# Fitting a helical minibinder to a polyketide cyclase

How can a binder cover an oily patch that is surrounded by charge? At this site on a polyketide cyclase from the Terrabacteria group, aromatic and other nonpolar side chains lie among acidic residues and loops rich in glycine and proline. Burying nonpolar surface is favorable, but any polar group buried along with it gives up water and needs another partner.

Target sequence: MSNELVIEAPEGLPFLDYSREFDAPVKALFRAYTDRELFEQWFGPEGMPLAVHRFDPQTGGGFRYVVQGPDQEWGFHGVYHEVRPDELIIQTYQFEQDPAGGVSLEFQRFEELPDGRSRISVHGISPSVASRDALDGMREGIKDDFDALEKVLARGIPVGA

Starting binder, 79 residues: HELTREEIREIFREAKKEFLEEEGEEDDEELDKVLVWAFSYFFMANWRELKGLTREELREVLRDFLRDMYDFVMELRRR

Predicted complex (target, then binder):
């Protein structure tokens, strides 16, 4: 019901589209994406060490983080093309251990819903269908991340500061 | 002749279930989530090669992966 992840990888198109609703105001949801301490609480798998090396979620900023695996580090980085408070994040995203996969572009739209609820909708664009197919392997991880985000939001996030 | 993304996921789920049963860890929900996440990264890095394997070859690769990841998680838990 209502707070389920919706995710689609349309055949023959280099898109990965997903959305989810949350029982929290859009300002809290957006802050969970733009405050390092909050971001670190929900993003990435529990039980696998996550290290944030750069986190500058503003227009023209960038990010880099790593997940430590048993055989190698799994690194991700990108730049924030546009960060519009409570509304939109446009960013690039690249998985460092598959350079042939190239750079993806993500449009992350934040929406206020009735009754203090919110939605995020992500339209991801890959350089090719093959590159999108590689990212489709993250489907269960996205669900787990959003489940963790739901828990962070349920604890209450101050807004307006 | 190439494995589909869903076939690879199915073989992973089967291998994971078998591995966890052998280790007596089938009820450890946190471990299960970590193995799924780790597979997601492994898949993303290697799917072009994985799809060209036979099902038996893939099962063997995944057993090795599951062993490595399990040992890593258990080492972290000892600390």
């Amino acid at each position: 019901m209502s707070n389920e992840l919706v995710i689609e990888a349309p055949e023959g198109l280099p898109f990965l589209d997903y959305s989810r609703e949350f029982d929290a105001p859009v300002k809290a949801l957006f802050r969970a994406y733009t405050d390092r301490e909050l971001f670190e609480q929900w993003f990435g798998p529990e039980g696998m060490p996550l290290a944030v090396h750069r986190f500058d979620p503003q227009t023209g900023g960038g990010f880099r983080y790593v997940v430590q695996g048993p055989d190698q580090e799994w690194g991700f980085h990108g730049v924030y093309h546009e960060v519009r408070p409570d509304e939109l994040i446009i960013q690039t995203y690249q998985f460092e251990q598959d350079p042939a996969g190239g750079v993806s572009l993500e449009f992350q739209r934040f929406e206020e819903l009735p009754d203090g609820r919110s939605r995020i909708s992500v339209h991801g664009i890959s350089p090719s269908v093959a590159s999108r197919d590689a990212l489709d392997g993250m489907r269960e991880g996205i669900k787990d991340d959003f489940d963790a985000l739901e828990k962070v939001l349920a604890r209450g996030i101050p807004v307006g500061a | 002749h190439e494995l589909t993304r869903e076939e690879i996921r199915e073989i992973f789920r089967e291998a994971k279930k078998e591995f966890l049963e052998e280790e007596g860890e089938e009820d450890d929900e946190e471990l299960d989530k970590v193995l799924v996440w780790a597979f997601s990264y492994f898949f993303m890095a290697n799917w072009r090669e994985l799809k060209g394997l036979t099902r038996e070859e893939l099962r063997e690769v995944l057993r090795d992966f599951l062993r490595d990841m399990y040992d890593f998680v258990m080492e972290l838990r000892r600390r």

All structures and binding effects described here are computed predictions, not measurements.

The binder's helix 2 runs across the target's Trp74, Phe76, Phe95 and Met138. Helix 1 faces the acidic helix carrying the target's Asp136, and helix 3 lies against the target's Pro49 and Pro70. Each variant is made from the best design so far and compared with it.

## Helix 2 and its charged surroundings

What happens when R9L, V34K and Y41R are made together?

Prediction: The variant is expected to hurt binding. Leu9 gives up the salt bridge to the target's Asp136, while Lys34 adds a hydrogen bond to the backbone of the target's Glu46. Arg41 stays against the target's Trp74, Phe76 and Phe95 but loses Val67. Placing a charge among these rings is probably costly, because little there can replace its surrounding water.

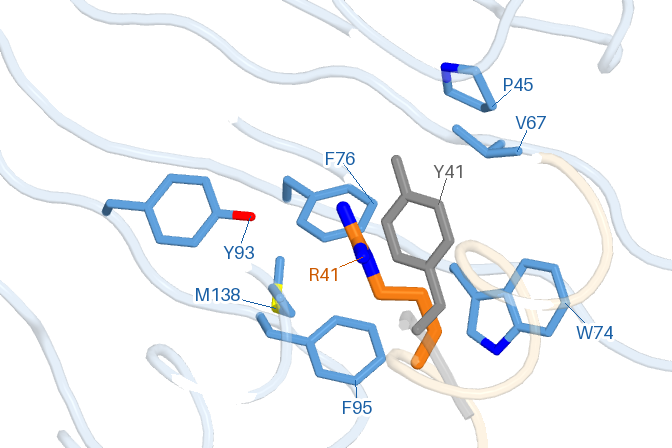
Y41R near the target's Trp74, Phe76 and Phe95, with the old side chain gray, the new one orange and target residues blue. The close-ups each come from a single predicted structure, whose polar contacts are dashed; the description keeps to bonds found in a majority of the models.

How does the binder fare with R9Y, E30D and L76F?

Prediction: This set is expected to hurt badly. Arg9 pairs with the target's Asp136, Glu30 sits near the like-charged target Glu46, and Leu76 rests on the target's Pro49. The variant has no reliable modelled position, so we cannot tell which substitution disrupts the fit.

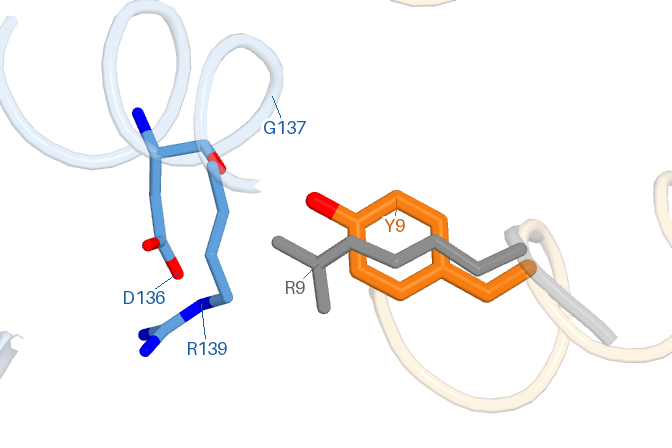
R9Y near the target's Asp136 and Arg139, with the variant laid onto the earlier design's pose.

What do K33R, R48A and M69Q do?

Prediction: Binding is expected to stay about the same. Lys33 lies near the target's positive Lys151, whereas Arg33 finds a salt bridge to the target's Asp145. Meanwhile, Ala48 loses the bridge to the target's Asp98, and Gln69 loses methionine's packing on the target's Met48 and Pro70. Gains and losses may cancel.

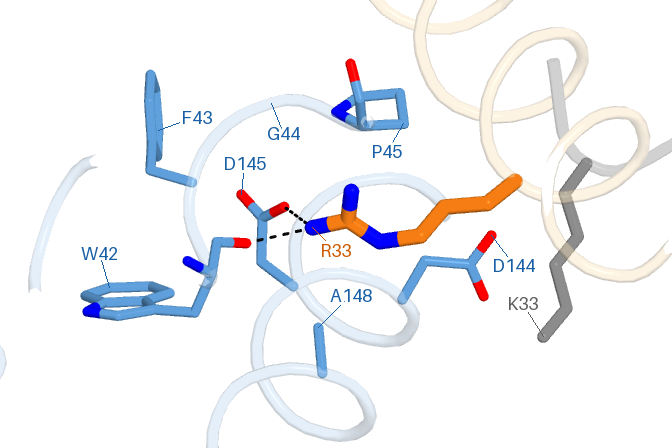
K33R beside the target's Trp42, Pro45, Asp144 and Asp145.

Where do R13E, S40F and Y41F lead?

Prediction: They are expected to help, and the variant becomes the best design so far. Phe40 trades serine's hydrogen bond to the backbone of the target's Gly137 for packing against that residue. Phe41 keeps the target's Val67, Trp74 and Phe76, and exchanges Phe95 and Met138 for Pro45. Dropping tyrosine's hydroxyl plausibly suits this nonpolar patch, though the changes are not tested separately. Position 13 has no lasting target contact in either form.

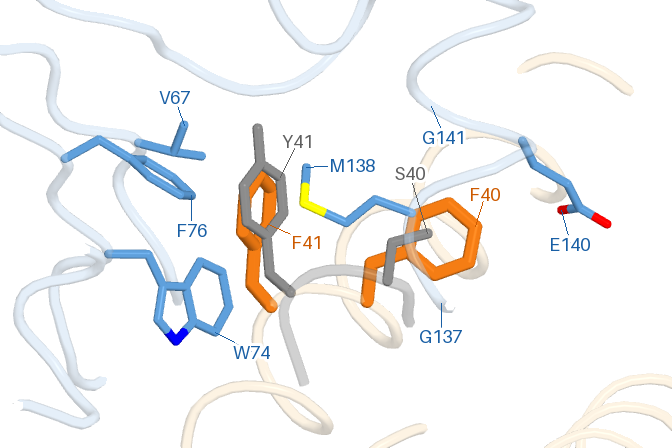
Y41F and S40F with the target's Val67, Trp74, Phe76, Gly137 and Met138.

What follows from F40L, M44R and R48E?

Prediction: The combination is expected to hurt. Leu40 keeps phenylalanine's partners, but Arg44 loses the target's Met138 and takes over the salt bridge to the target's Asp98, which Glu48 cannot make. Moving that bridge may be a poor trade when it brings charge against the target's Phe95.

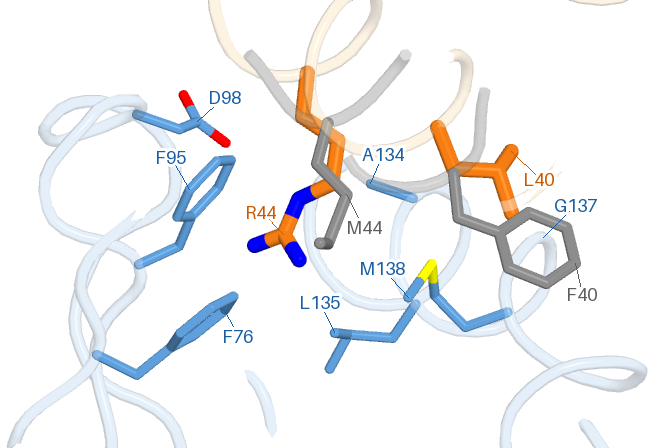
M44R and F40L near the target's Phe95, Asp98, Gly137 and Met138.

## Around the target's Pro70 loop

What is the effect of D32S with D68S?

Prediction: Little difference in binding is expected. Ser68 removes a negative charge near the target's Asp71, but it only grazes the Pro70 that aspartate packs against. Position 32 has no settled contact before or after. Any relief from repulsion may be offset by looser packing.

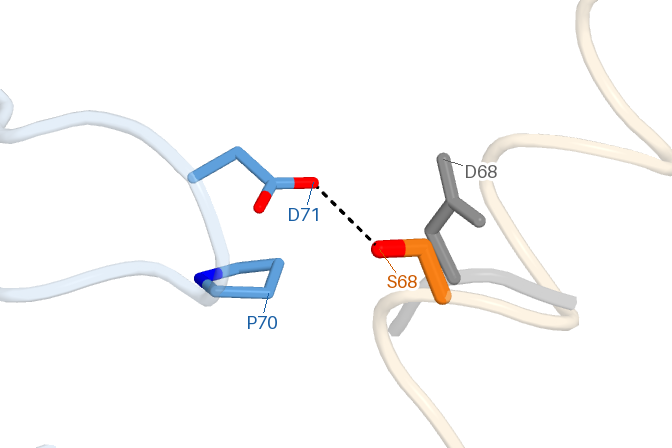
D68S beside the target's Pro70 and Asp71.

And if D68S is paired with A38G?

Prediction: This pair is expected to help, giving a new best design so far. Ala38 packs on the target's Met48, while Gly38 only brushes Met48 and Trp74. Ser68 now rests on the target's Pro70, and the binder's Met44 gains the target's Leu135.

Since D68S also appears in the neutral variant above, A38G is the likelier source of the gain, unless D32S masks a benefit there. Glycine usually destabilizes a helix, but here losing a methyl group may let the helix settle more snugly.

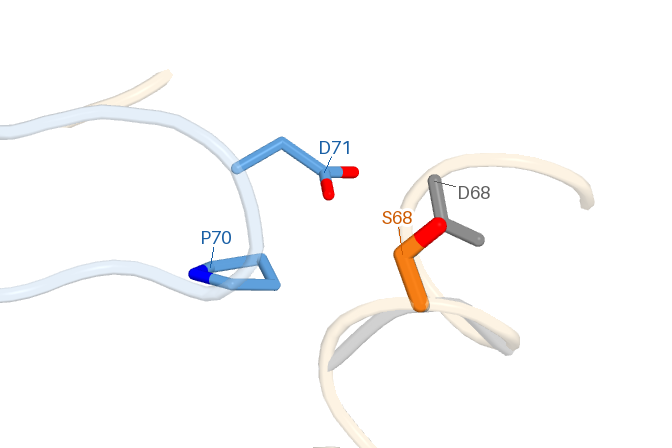
D68S with the target's Pro70 and Asp71.

## Along the face of helix 2

How do V34T, F42L and M44A affect the design?

Prediction: They are expected to hurt a great deal. Thr34 keeps the target's Met48 but loses Gly47, and Leu42 gives up a faint touch on the target's Gln72 and Trp74. Ala44 still meets the target's Phe95 but is too short to reach Leu135 and Met138. Lost nonpolar packing is a possible cause.

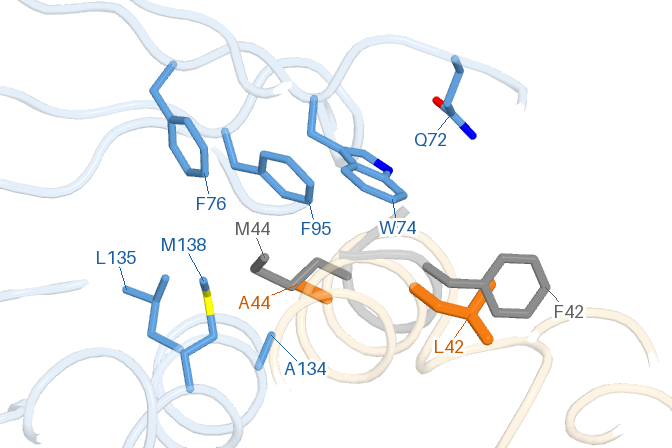
M44A and F42L near the target's Trp74, Phe95, Leu135 and Met138.

What if F42L and M44A come with F40N instead?

Prediction: The variant is expected neither to help nor to hurt appreciably, and is not kept. Positions 42 and 44 lose the same contacts as before. Asn40 gives up phenylalanine's packing on the target's Glu140 but hydrogen-bonds to the backbone of Gly137.

Shortening Met44 therefore cannot by itself explain the previous result. Either Thr34 is costly, or Asn40 compensates for the shared changes, or both.

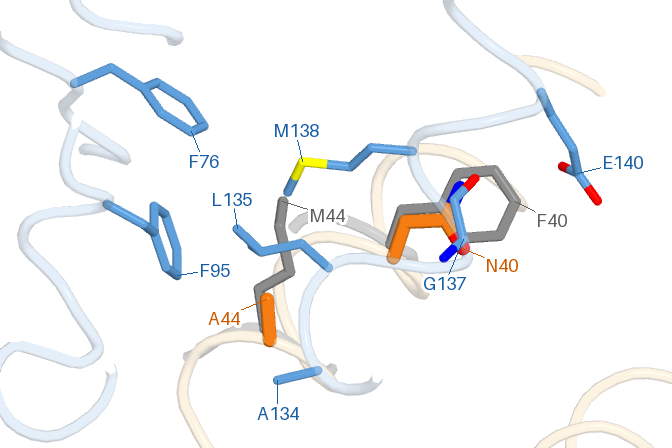
M44A and F40N near the target's Phe95, Leu135, Gly137, Met138 and Glu140.

What comes of V34K, F40I and R48Y?

Prediction: These changes are expected to hurt severely. Lys34 keeps valine's partners, and Ile40 shifts from the target's Gly137 and Glu140 to Met138. Tyr48 loses both the salt bridge to the target's Asp98 and the packing on Ala100. The binder's Trp47 also loses its hydrogen bond to Asp98, so leaving that carboxylate without these partners may contribute.

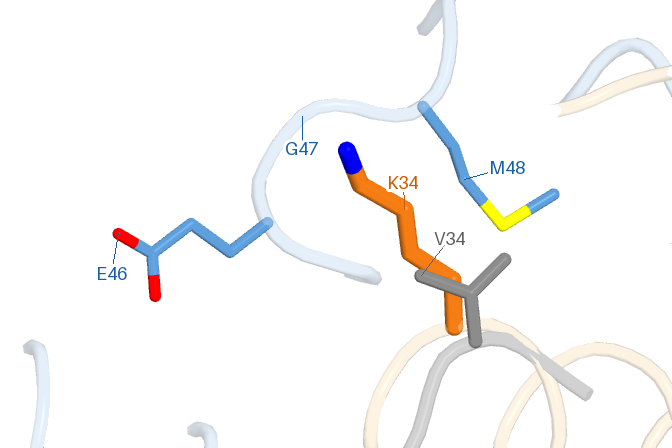
V34K next to the target's Glu46, Gly47 and Met48.

How does the design respond to W37F, W47F and F72N?

Prediction: Expect this set to hurt substantially. Phe37 preserves the packing on the target's Pro45 and Gly141. Phe47, however, lacks the ring NH that tryptophan donates to the target's Asp98, and it leaves Ala134 too. Asn72 only skims the target's Gln68, where phenylalanine covers Pro49 and Gln68 through Pro70. The losses at 47 and 72 are the likelier causes.

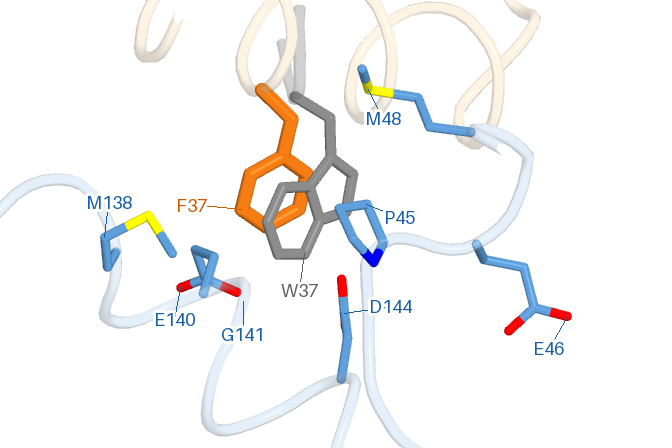
W37F near the target's Pro45 and Gly141.

What about R9V, V34N and R48Y?

Prediction: The variant is expected to hurt binding greatly. Val9 cannot keep the salt bridge that Arg9 now makes with the target's Glu140, and Asn34 loses the target's Gly47. With Tyr48, the target's Asp98 again loses both its salt bridge and its hydrogen bond from the binder's Trp47. Removing positive partners from this acidic rim probably adds to the cost.

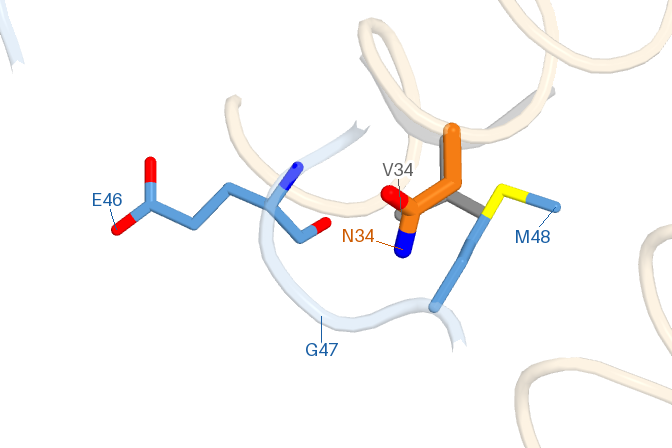
V34N beside the target's Glu46, Gly47 and Met48.

What results from W37N, F40N and G52K?

Prediction: Together they are expected to help, and this variant becomes the best design so far. Asn37 loses tryptophan's contact with the target's Gly141, but keeps Pro45 and adds a hydrogen bond to the backbone of Glu46. Asn40 stays on the target's Gly137 and hydrogen-bonds to Glu140, which phenylalanine only leans on. Position 52 makes no stable target contact either way.

Small amides may suit these spots because they satisfy polar groups that large rings merely cover. The gain belongs to the set as a whole.

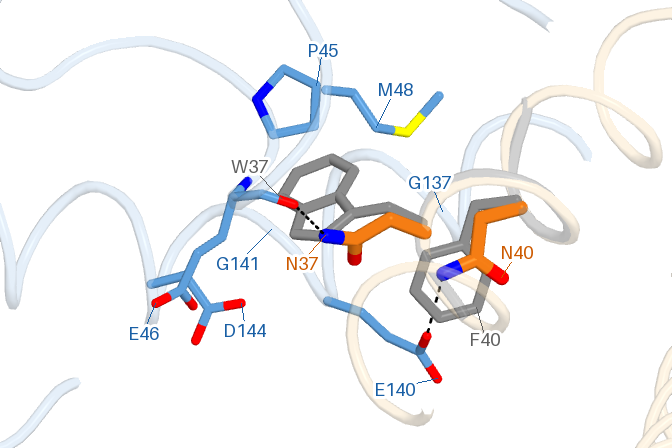
W37N and F40N with the target's Pro45, Glu46, Gly137 and Glu140.

## The nonpolar contacts and their rim

What do M44T and M69K bring?

Prediction: The pair is expected to hurt considerably. Thr44 keeps the target's Phe95, Leu135 and Met138 and even hydrogen-bonds to the backbone of Ala134. Lys69 keeps the target's Pro70 but loses Met48, and the binder's Phe65 and Phe72 lose the target's Trp74 and Pro49, respectively. Added polarity and a loosened helix 3 may outweigh the new bond.

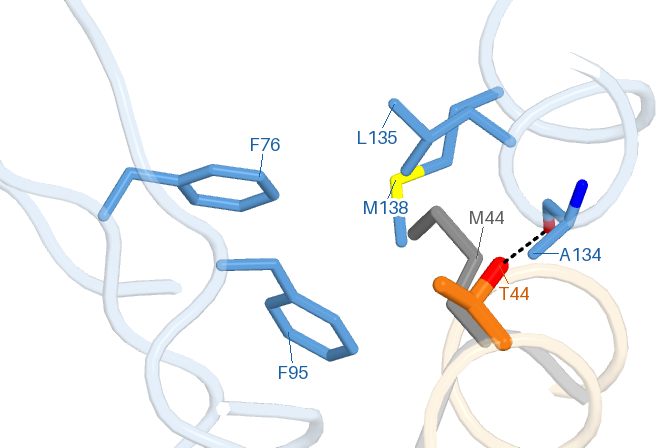
M44T among the target's Phe95, Ala134, Leu135 and Met138.

How do V34L and F72L compare with the best design so far?

Prediction: They are expected to hurt. Leu34 meets the target's Gly47 just as valine does. Leu72 holds the target's Gly69 and Pro70 but loses Pro49 and Gln68, suggesting that a broad ring spans these loops better. Elsewhere, the binder's Arg9 and Asn40 both let go of the target's Glu140.

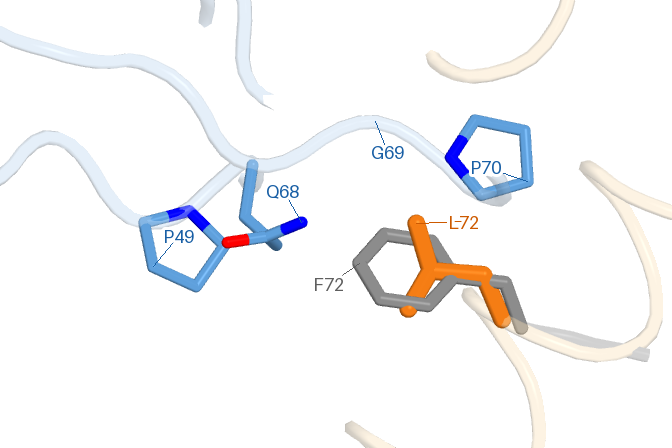
F72L near the target's Pro49, Gln68, Gly69 and Pro70.

What happens with F41L, W47F and D64G?

Prediction: The set is expected to hurt heavily. No dependable placement emerges, so only the old contacts guide us. Phe41 touches the target's Pro45, Met48, Val67, Trp74 and Phe76, which leucine may fill less well. Phe47 cannot donate tryptophan's hydrogen bond to the target's Asp98. Asp64 has no steady partner on the target, but glycine there could weaken helix 3.

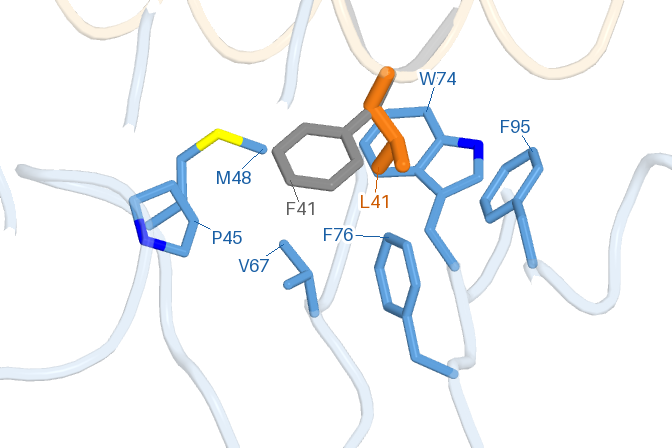
F41L near the target's Val67, Trp74 and Phe76, with the variant laid onto the earlier design's pose.

Where do R9L, N37D and M69Q take the design?

Prediction: These changes are expected to hurt sharply. The modelled arrangement is too uncertain to show new contacts. Leu9 cannot form a salt bridge with the target's Glu140, and Gln69 replaces a nonpolar side chain on the target's Met48 and Pro70. Asp37 lacks asparagine's hydrogen-bond donor and would put negative charge near the target's Glu46. Any of these could contribute.

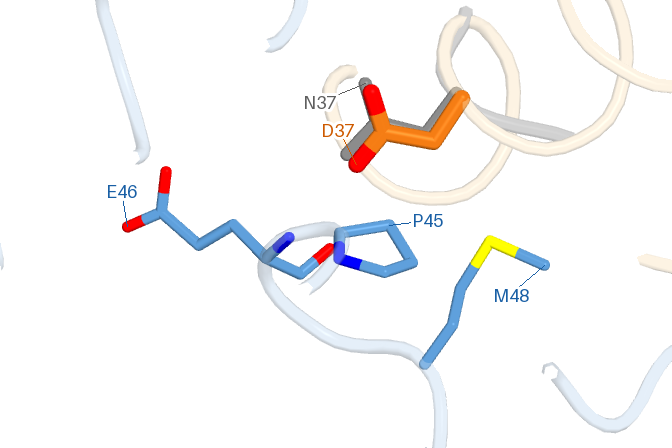
N37D near the target's Pro45, Glu46 and Met48, with the variant laid onto the earlier design's pose.

What is the effect of K33R, A45E and R48M?

Prediction: Overall, they are expected to hurt. Arg33 keeps lysine's salt bridge to the target's Asp144 and adds Glu140, but the binder's Arg9 and Asn40 lose Glu140. Glu45 hydrogen-bonds to the target's Trp74 and adds Gln97, while bringing a charge against Phe95, where alanine fits. Met48 in the binder loses the target's Asp98 and Ala100. The new polar contacts seem not to repay those they replace.

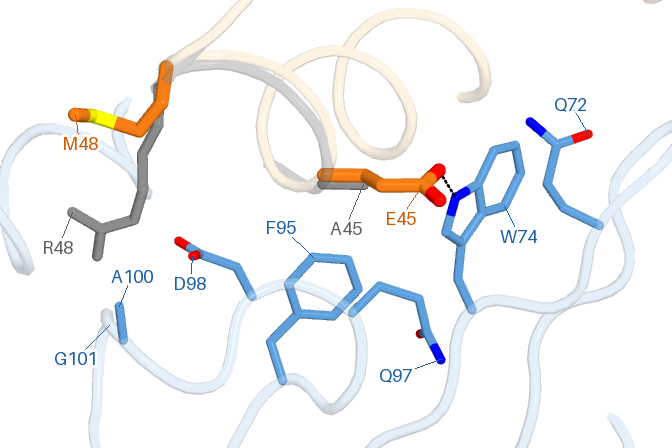
A45E and R48M near the target's Trp74, Phe95, Gln97, Asp98 and Ala100.

How does the binder fare with K33N, G38W and W47H?

Prediction: The variant is expected to hurt badly, and it has no trustworthy modelled fit. Asn33 removes the charge that pairs with the target's Asp144, and His47 shrinks the side chain that reaches the target's Asp98 and Ala134. Trp38 puts a large ring where glycine sits close to the target's Met48 and Trp74, so crowding is plausible.

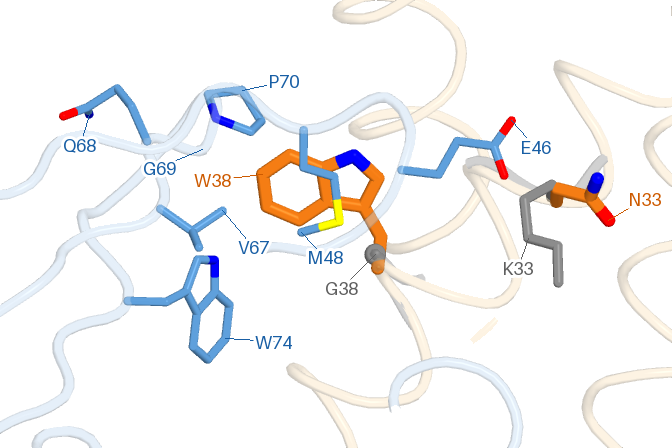
G38W and K33N near the target's Glu46, Met48 and Trp74.

## What the target wants from a binder

The best design overall carries R13E, W37N, A38G, S40N, Y41F, G52K and D68S. It is predicted to bind far better than the starting design, with a confidently modelled interface.

Final sequence: HELTREEIREIFEEAKKEFLEEEGEEDDEELDKVLVNGFNFFFMANWRELKKLTREELREVLRDFLRSMYDFVMELRRR

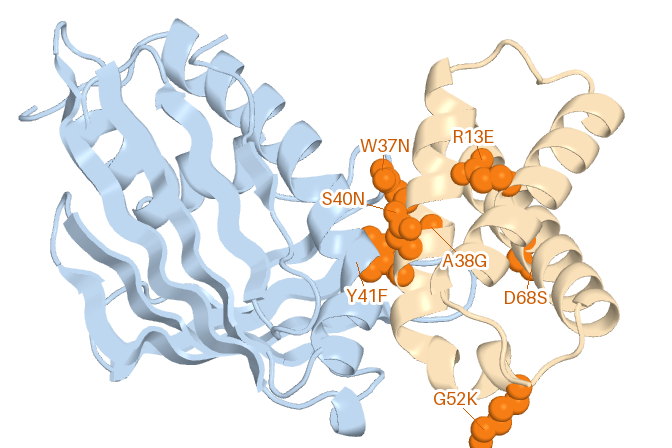
The whole final complex, with the target pale blue, the binder pale orange and side chains that differ from the start as orange spheres.

Because the changes come in groups, each preference is an inference. The predictions favor a nonpolar center: the binder's Phe41 against the target's Val67, Trp74 and Phe76, and its Met44 against Phe95, Leu135 and Met138, although one variant tolerates alanine at 44. They favor small residues nearby, with Val34, Gly38 and Ala45 in the binder. On helix 3, Met69 and the broad ring of Phe72 cover the target's proline-bearing loops, with uncharged Ser68 beside the target's Asp71.

Around that center, the predictions favor hydrogen-bond donors and positive charges. The binder's Asn37 and Asn40 serve the target's Glu46 backbone and Glu140, while its Arg9 and Lys33 pair with Glu140 and Asp144. The binder's Trp47 and Arg48 share the target's Asp98, though alanine at 48 is tolerated in one combination.

The predictions disfavor variants that put charge at binder positions 41, 44 or 45, bulk at 38 or an acid at 37, and those that replace the binder's Arg9, Val34, Trp47 or Phe72. They favor a new polar contact mainly when the packing and pairings around it largely survive.